Nanobody interface edits against UPF0235 protein G4V39_08120

The target is the UPF0235 protein G4V39_08120 from Thermodesulfobacteriaceae, and the sequence used may represent one domain of it. The site comprises a loop near the N terminus and the adjacent strands.

Target sequence: MDPIVSHPQGVILKIHVQPRAKKTEIVGRHGQAVKIRLAAPPVDGRANEALVAYLAKILSRPRTDFSIISGAKGREKKILIRGATIEEVTKAFGV

Starting nanobody (VHH) sequence: QVQLVETGGGLVQAGGSLRLSCATSGFSSDYLSRGWYRQAPGKERELVASIFETGPKIYADSVKGRFTISRDNAKNTISLEMNSLKPDDTAVYYCNIVLSKYTGRENWGQGTQVTVSS

Predicted structure:
């Protein structure tokens, strides 16, 4: 029931997105996901780009390391972070 | 028991094409992804292409535009169409499956040799 799971290519991070926020911020654990408030319009490609940009900044990794593997159109998303470790992602997102 | 059987490897001249196939069976849980990895002599095993159960595909930069991963759910197979092959593509190619319930468990095939001559 962990929001952060291993994969041969790196780590899969489960995210619950709350759009239309004043600022982008990590809220904390939300069930089996990390809740992120996102300063972007809901449910379009701009929201996904903003989310990836934020995660890349937090982890100091290029955006090309991140792939949305589930939930591109929804608020519940899974993101593959290529080359990442469980330890680095856990520290970054406080779970 | 999970089984993965690779076929379609062989010797081909540079610029040629091959199609690899991997039959998967023997798993009772949902899976996250299936994919192709390769290992050349003296090198580490590296991603070639993967396809997630949800549909997204991921390719190594070195094969983008030349290789295509696909799946046939009725036959429980994935395939790798390899075009414009180069000598640097010479490697043993491995099929892989990552199960949803036990994501720390990885299952690999025995591998199939691909040799690209100049």
């Amino acid at each position: 029931m962990d929001p952060i799971v291993s994969h041969p290519q790196g780590v899969i991070l489960k995210i619950h997105v709350q759009p239309r926020a004043k600022k982008t911020e990590i809220v904390g654990r939300h069930g089996q996901a990390v809740k992120i408030r996102l300063a972007a319009p809901p449910v379009d490609g701009r929201a996904n780009e903003a989310l990836v940009a934020y995660l890349a900044k937090i982890l100091s990794r290029p955006r090309t390391d991140f792939s949305i593997i589930s939930g591109a159109k929804g608020r519940e998303k899974k993101i593959l972070i290529r080359g990442a470790t469980i330890e680095e992602v856990t520290k970054a997102f406080g779970v | 028991q999970v089984q993965l059987v690779e076929t379609g490897g062989g010797l081909v001249q540079a610029g040629g094409s091959l199609r690899l196939s991997c039959a998967t069976s023997g798993f009772s849980s949902d899976y996250l992804s299936r994919g192709w990895y390769r290992q050349a002599p003296g090198k580490e095993r590296e991603l070639v292409a993967s396809i997630f159960e949800t549909g997204p595909k991921i390719y190594a930069d070195s094969v983008k535009g030349r290789f295509t991963i696909s799946r046939d759910n009725a036959k429980n197979t994935i395939s790798l169409e390899m075009n414009s092959l180069k000598p640097d593509d010479t490697a043993v190619y491995y099929c892989n499956i990552v199960l949803s319930k036990y994501t720390g468990r990885e299952n690999w095939g025995q591998g199939t040799q691909v040799t690209v001559s100049s």

All structures and binding outcomes described here are computational predictions, and none has been measured experimentally. Residues are numbered sequentially along each chain, not by an antibody scheme.

In the starting design, binder S33 in CDR1 hydrogen bonds to target H7, and binder S50 in CDR2 to target Q9. Binder Y37 and L47 in the framework and V98 and E106 in CDR3 pack around the same H7-P8-Q9 target loop. In CDR2, binder F52 spans the loop and strands, while T54 and P56 lie along the strand carrying target I69. Each round edits the current lead, the best design up to that point.

Round 1 tests P56->I in CDR2, where the proline rests against target I69. The edit is predicted to be beneficial and is carried forward. The isoleucine retains that contact, and binder W108 in the framework now packs against target P8. A branched aliphatic side chain may suit the hydrophobic target I69 better, or removing proline may let the backbone settle differently.

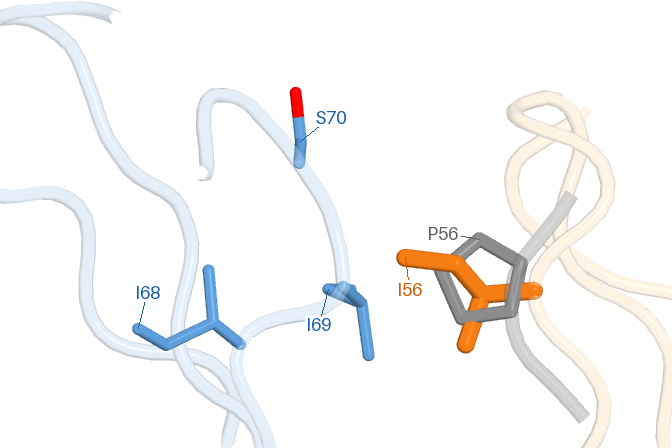
Binder P56->I near target I68, I69 and S70, with the old side chain in gray, the new one in orange and target residues in blue. Throughout, dashed lines are the polar contacts of just the one model drawn; some don't hold up in repeat predictions, and the text doesn't count them.

Round 2 introduces L32->S in CDR1, replacing a leucine that contacts target I12. Predicted affinity falls sharply, and the edit is discarded. The variant has no reliably modelled binding position. Serine is probably too short and polar to cover the target isoleucine.

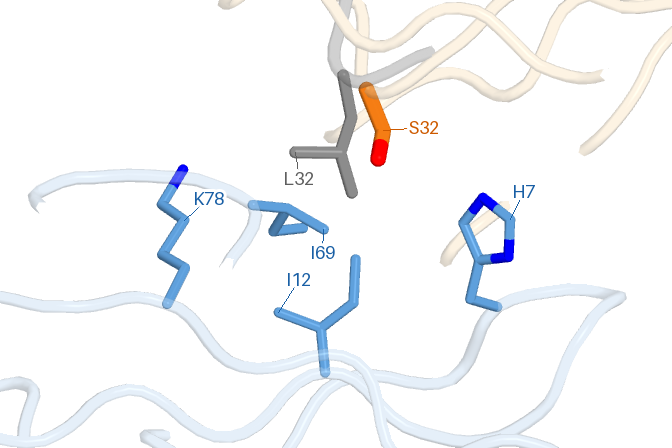
Binder L32->S with target H7, I12, I69 and K78.

In round 3, S33->A removes the hydroxyl from the serine that hydrogen bonds to target H7. Predicted binding is greatly reduced, so serine stays. The nanobody can no longer be placed with confidence. Because alanine is close to serine in size, loss of the hydrogen bond is the likely cause.

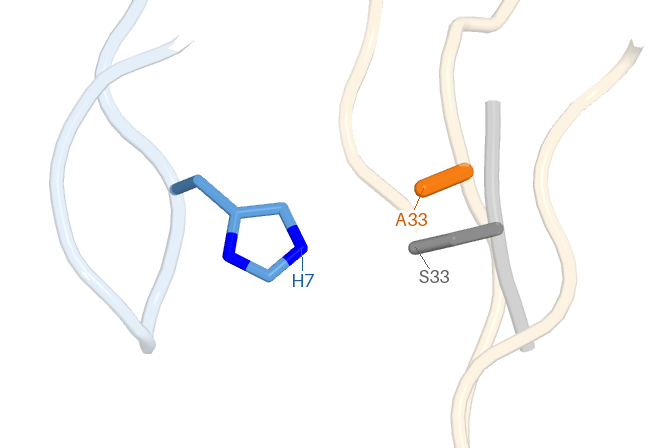
Binder S33->A beside target H7.

Round 4 makes the edit S33->H, giving the same partner of target H7 a ring that can donate or accept hydrogen bonds. It is predicted to be strongly deleterious and is dropped. No dependable complex emerges. Hydrogen bonding capacity alone appears insufficient, perhaps because the ring is too large for the space serine occupies.

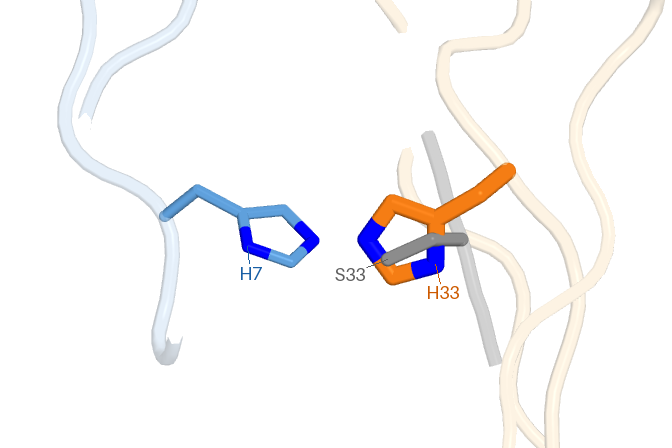
Binder S33->H beside target H7.

Round 5 combines Y59->L + L99->I + T103->P. Binder Y59 in CDR2 and L99 in CDR3 have no persistent contact with the target, while T103 in CDR3 touches target V5. Predicted binding is improved, and all three edits enter the current lead. Binder P103 packs against target M1 as well as V5, L59 and I99 still lack stable contacts, and binder E106 leaves target P8. Proline may stiffen CDR3 while presenting a nonpolar surface, but its contribution cannot be separated from the other edits.

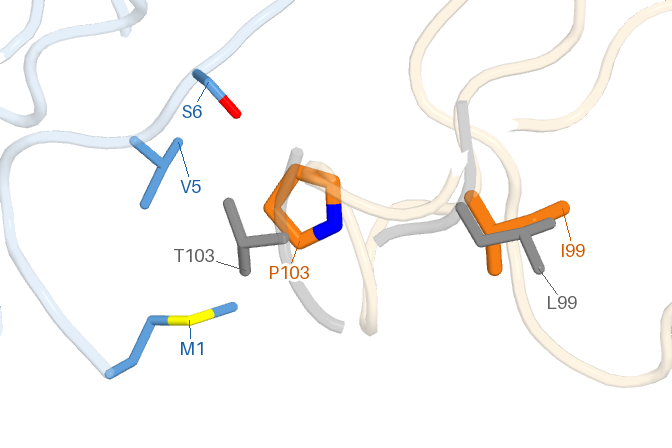
Binder T103->P + L99->I with target M1, V5 and S6.

Round 6 tests F52->L in CDR2, where the phenyl ring lies against target H7 and I69. Predicted affinity falls steeply, and phenylalanine is retained. The placement of the variant is uncertain. Leucine is also hydrophobic, but probably lacks the flat face and reach needed to bridge the target loop and strand.

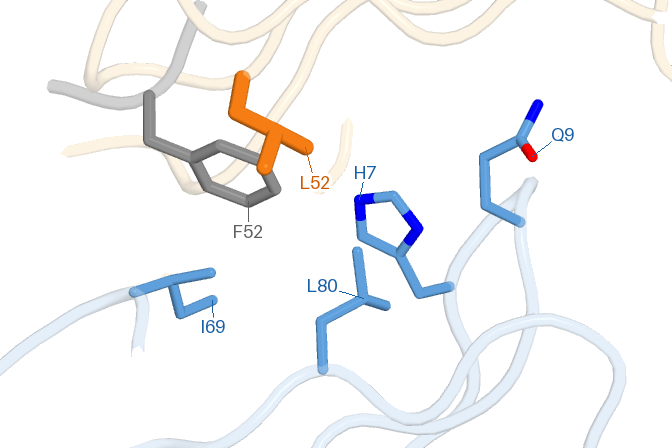
Binder F52->L with target H7, Q9, I69 and L80.

In round 7, S50->N changes the serine that hydrogen bonds to target Q9. Predicted binding is reduced, and the edit is not kept. Asparagine still makes that bond, but packing is lost between binder Y37 and target Q9, and between binder I58 and target R82. The larger amide may preserve the polar contact at the cost of displacing neighboring surfaces.

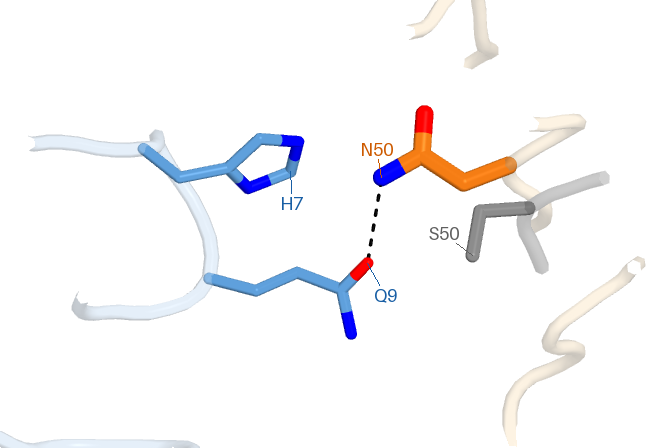
Binder S50->N with target H7 and Q9.

Round 8 applies S50->G + F52->N + P103->N. The serine bonds to target Q9, the phenylalanine contacts target H7 and I69, and the proline contacts target M1 and V5. The set is predicted to be highly deleterious and is rejected. No bound arrangement is modelled with confidence. Losing a hydroxyl, an aromatic ring and a rigid nonpolar residue together probably removes too much of the interface, although their individual costs are unresolved.

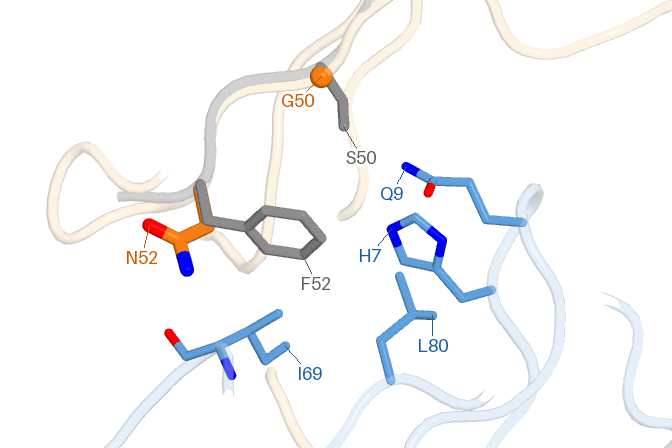
Binder F52->N + S50->G, overlaid on the earlier design's pose, with target H7, Q9, I69 and L80.

Round 9 introduces V98->R in CDR3, where valine sits against target H7 and P8. Predicted binding is severely reduced, leaving the current lead as it was. The variant finds no well-defined position on the target. A long, charged side chain is probably difficult to accommodate so close to the histidine and proline rings.

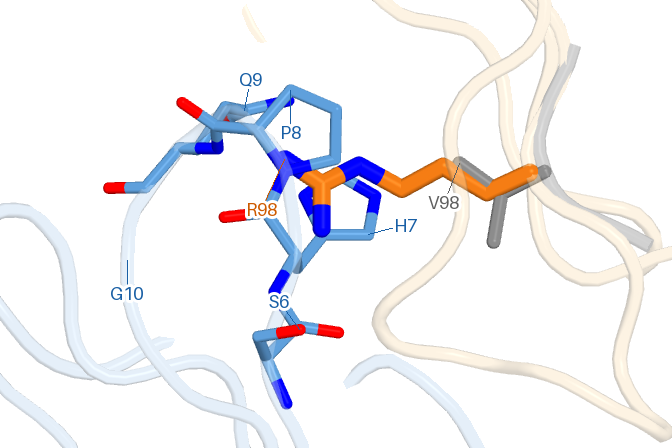
Binder V98->R, overlaid on the earlier design's pose, with target S6, H7, P8, Q9 and G10.

Round 10 tests V98->I, lengthening the same neighbor of target H7 and P8 by one carbon. Predicted affinity falls by a large margin, and valine stays. Isoleucine touches target P8 but no longer H7. Binder E106 regains target P8, while binder Y37, I58 and W108 lose their packing against target Q9, R82 and P8, respectively. These scattered losses suggest a fit so close that even a little extra volume disturbs the wider interface.

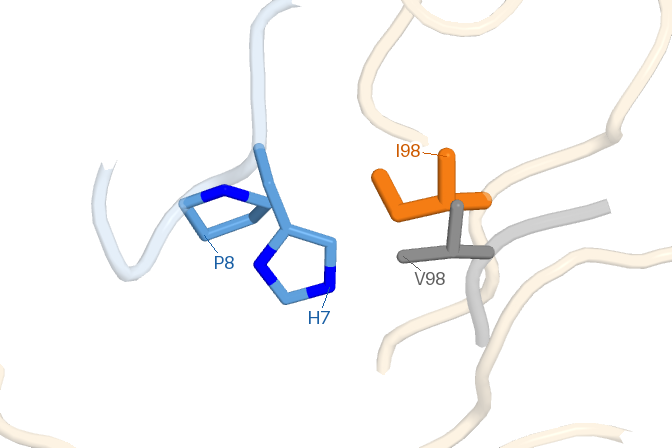
Binder V98->I with target H7 and P8.

Round 11 combines V98->K + S100->G + K101->A in CDR3. The valine contacts target H7 and P8, whereas the serine and lysine only graze target M1. Predicted binding is much reduced, and none of the edits is kept. The geometry of the complex is unreliable. Lysine at binder position 98 is a plausible cause, given the arginine result, but the other edits may contribute.

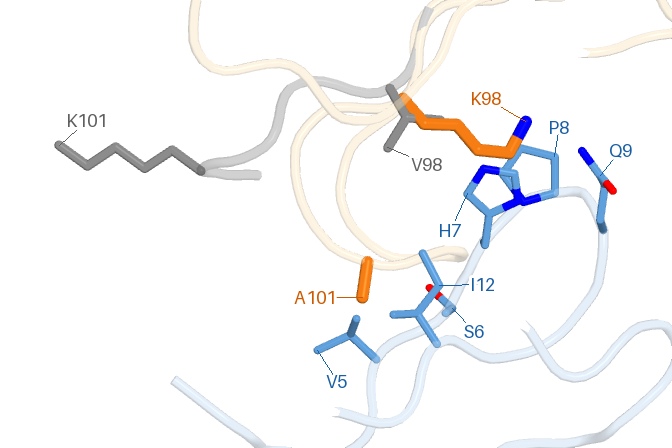
Binder V98->K + K101->A, overlaid on the earlier design's pose, with target V5, S6, H7, P8, Q9 and I12.

In round 12, F52->Y adds a hydroxyl to the ring that contacts target H7 and I69. The edit is predicted to be deleterious and is set aside. Tyrosine keeps that packing and adds a hydrogen bond to target Q9, but binder I58 loses target R82. The preserved ring may explain why the penalty is smaller than for leucine, while the new bond apparently does not repay the cost of accommodating the hydroxyl.

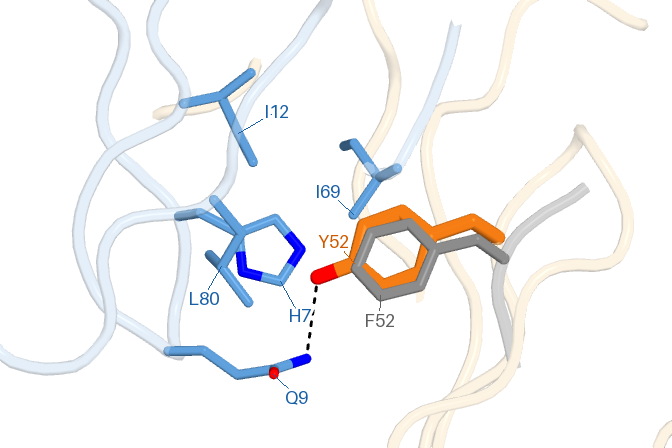
Binder F52->Y with target H7, Q9, I12, I69 and L80.

Round 13 makes the edit L32->E, placing an acidic residue where leucine contacts target I12. Predicted affinity rises, and this variant becomes the current lead. Glutamate maintains the packing against target I12 and forms a salt bridge with target K78. Its methylene groups probably stand in for leucine while its carboxylate reaches the lysine, a combination that the short serine could not offer.

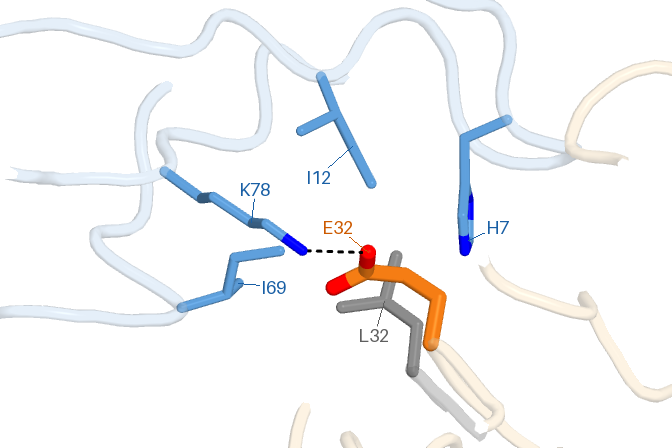
Binder L32->E with target H7, I12, I69 and K78.

Round 14 tests I56->V, shortening the side chain that rests against target I69. Predicted binding is essentially unchanged, and the current lead keeps isoleucine. Valine makes the same contact, suggesting that either branched aliphatic residue provides enough surface here.

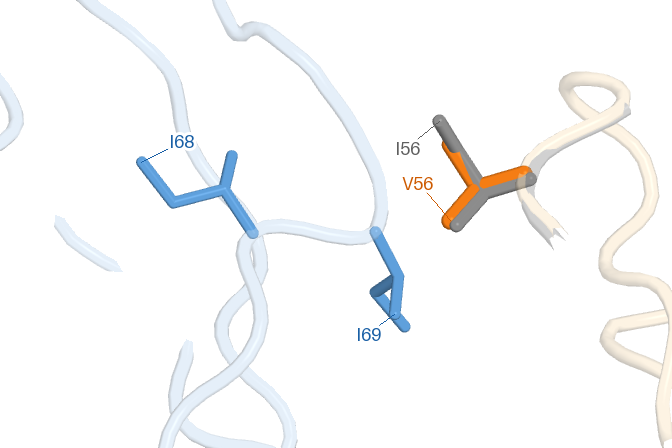
Binder I56->V with target I68 and I69.

Round 15 applies F52->Y + V98->T + K101->T. In the current lead, the phenylalanine contacts target H7, I69 and L80, the valine contacts target H7 and P8, and the lysine has no stable partner. Predicted affinity falls sharply, and the set is discarded. The nanobody shifts, with Y52 hydrogen bonding to target H7 and touching target I69, while neither new threonine makes a lasting contact. Binder E53 gains a hydrogen bond to target S70, and binder T54 bonds to the backbone of target I68 and packs against target I69. However, binder E32 and Y37 lose their packing against target I12 and P8, respectively, and binder S33 loses its bond to target H7. The added strand contacts apparently cannot compensate for a disrupted fit around the loop, although no single edit can be held responsible.

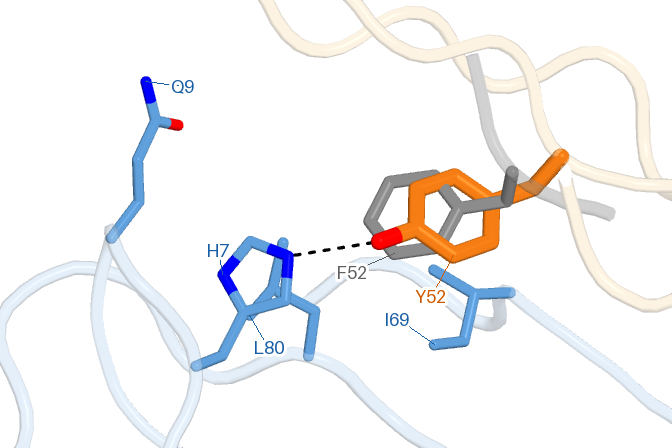
Binder F52->Y with target H7, Q9, I69 and L80.

In round 16, S33->V puts a small branched residue in place of the serine bonded to target H7. Predicted binding is greatly reduced, and the edit is rejected. No convincing bound structure is obtained. Together with the alanine and histidine results, this suggests that the position needs both small size and a hydroxyl.

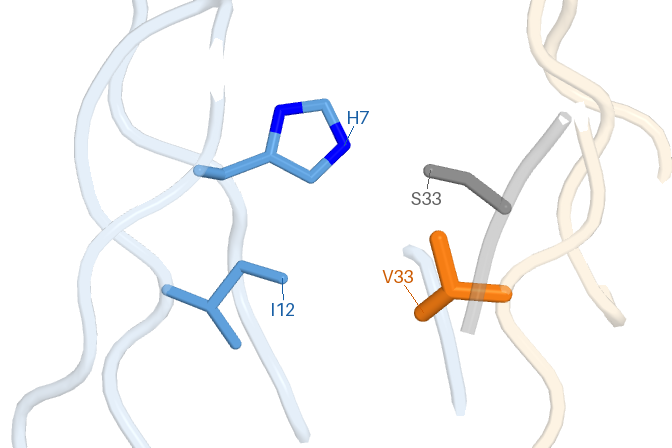
Binder S33->V with target H7 and I12.

Round 17 introduces S50->F, exchanging the serine bonded to target Q9 for an aromatic residue. The edit is predicted to be strongly deleterious and is not adopted. The orientation of the nanobody becomes uncertain. Phenylalanine cannot make the side-chain hydrogen bond and probably crowds the site more than asparagine does.

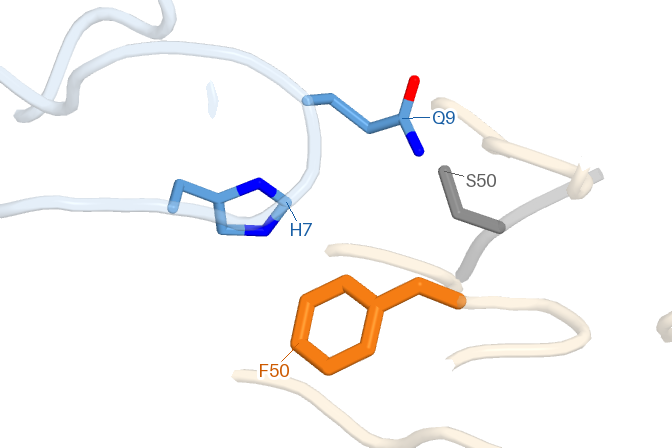
Binder S50->F with target H7 and Q9.

Round 18 combines T54->F + V98->Q + P103->L. The threonine hydrogen bonds to the backbone of target I69 and touches target S70, the valine contacts target H7 and P8, and the proline contacts target V5. Predicted affinity falls steeply, and the current lead stands. The complex cannot be modelled reliably. Removal of the threonine hydroxyl and added bulk at binder position 98 are both plausible causes, but this combination does not distinguish among its edits.

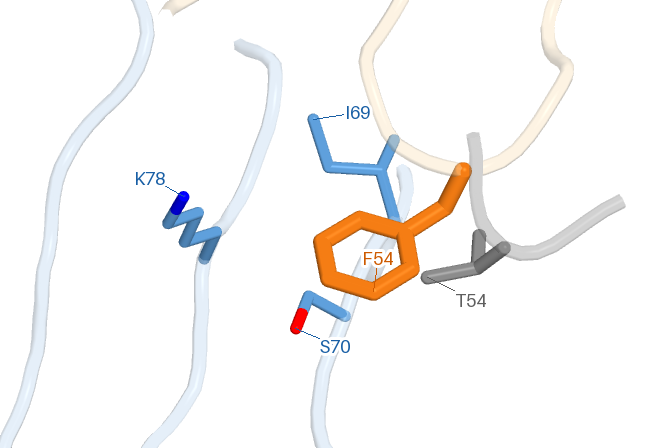
Binder T54->F with target I69, S70 and K78.

The best design overall is the one from round 13, carrying L32->E + P56->I + Y59->L + L99->I + T103->P. Its predicted binding is greatly improved over the starting design, and its interface is modelled with confidence.

Final sequence: QVQLVETGGGLVQAGGSLRLSCATSGFSSDYESRGWYRQAPGKERELVASIFETGIKILADSVKGRFTISRDNAKNTISLEMNSLKPDDTAVYYCNIVISKYPGRENWGQGTQVTVSS

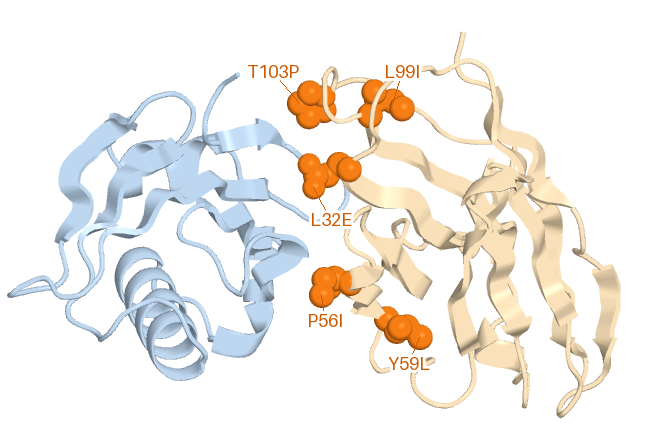
The whole final complex, with the target in pale blue, the binder in pale orange and side chains that differ from the start as orange spheres.

The predictions favor a binder that fits closely around the target H7-P8-Q9 loop. This core uses serines at binder positions 33 and 50 to hydrogen bond to target H7 and Q9, a compact valine at 98 against target H7 and P8, and a phenylalanine at 52 spanning target H7, I69 and L80. Binder framework residues Y37, L47 and W108 complete the surface around the loop, although they are not tested by editing.

Around this core, the predictions favor glutamate at binder position 32, which covers target I12 and pairs with target K78, and isoleucine or valine at binder position 56 against target I69. The best design also places binder T54 at the backbone of target I69, binder I58 against target R82 and binder P103 against target V5, though the value of each is not isolated.

The changes to avoid, according to the predictions, are added bulk at binder positions 33, 50 and 98, loss of the hydroxyl at 33, a short polar residue at 32, and removal or hydroxylation of the ring at 52. Even conservative edits in the core reduce predicted binding, and an extra hydrogen bond does not appear to help when existing packing is lost with it.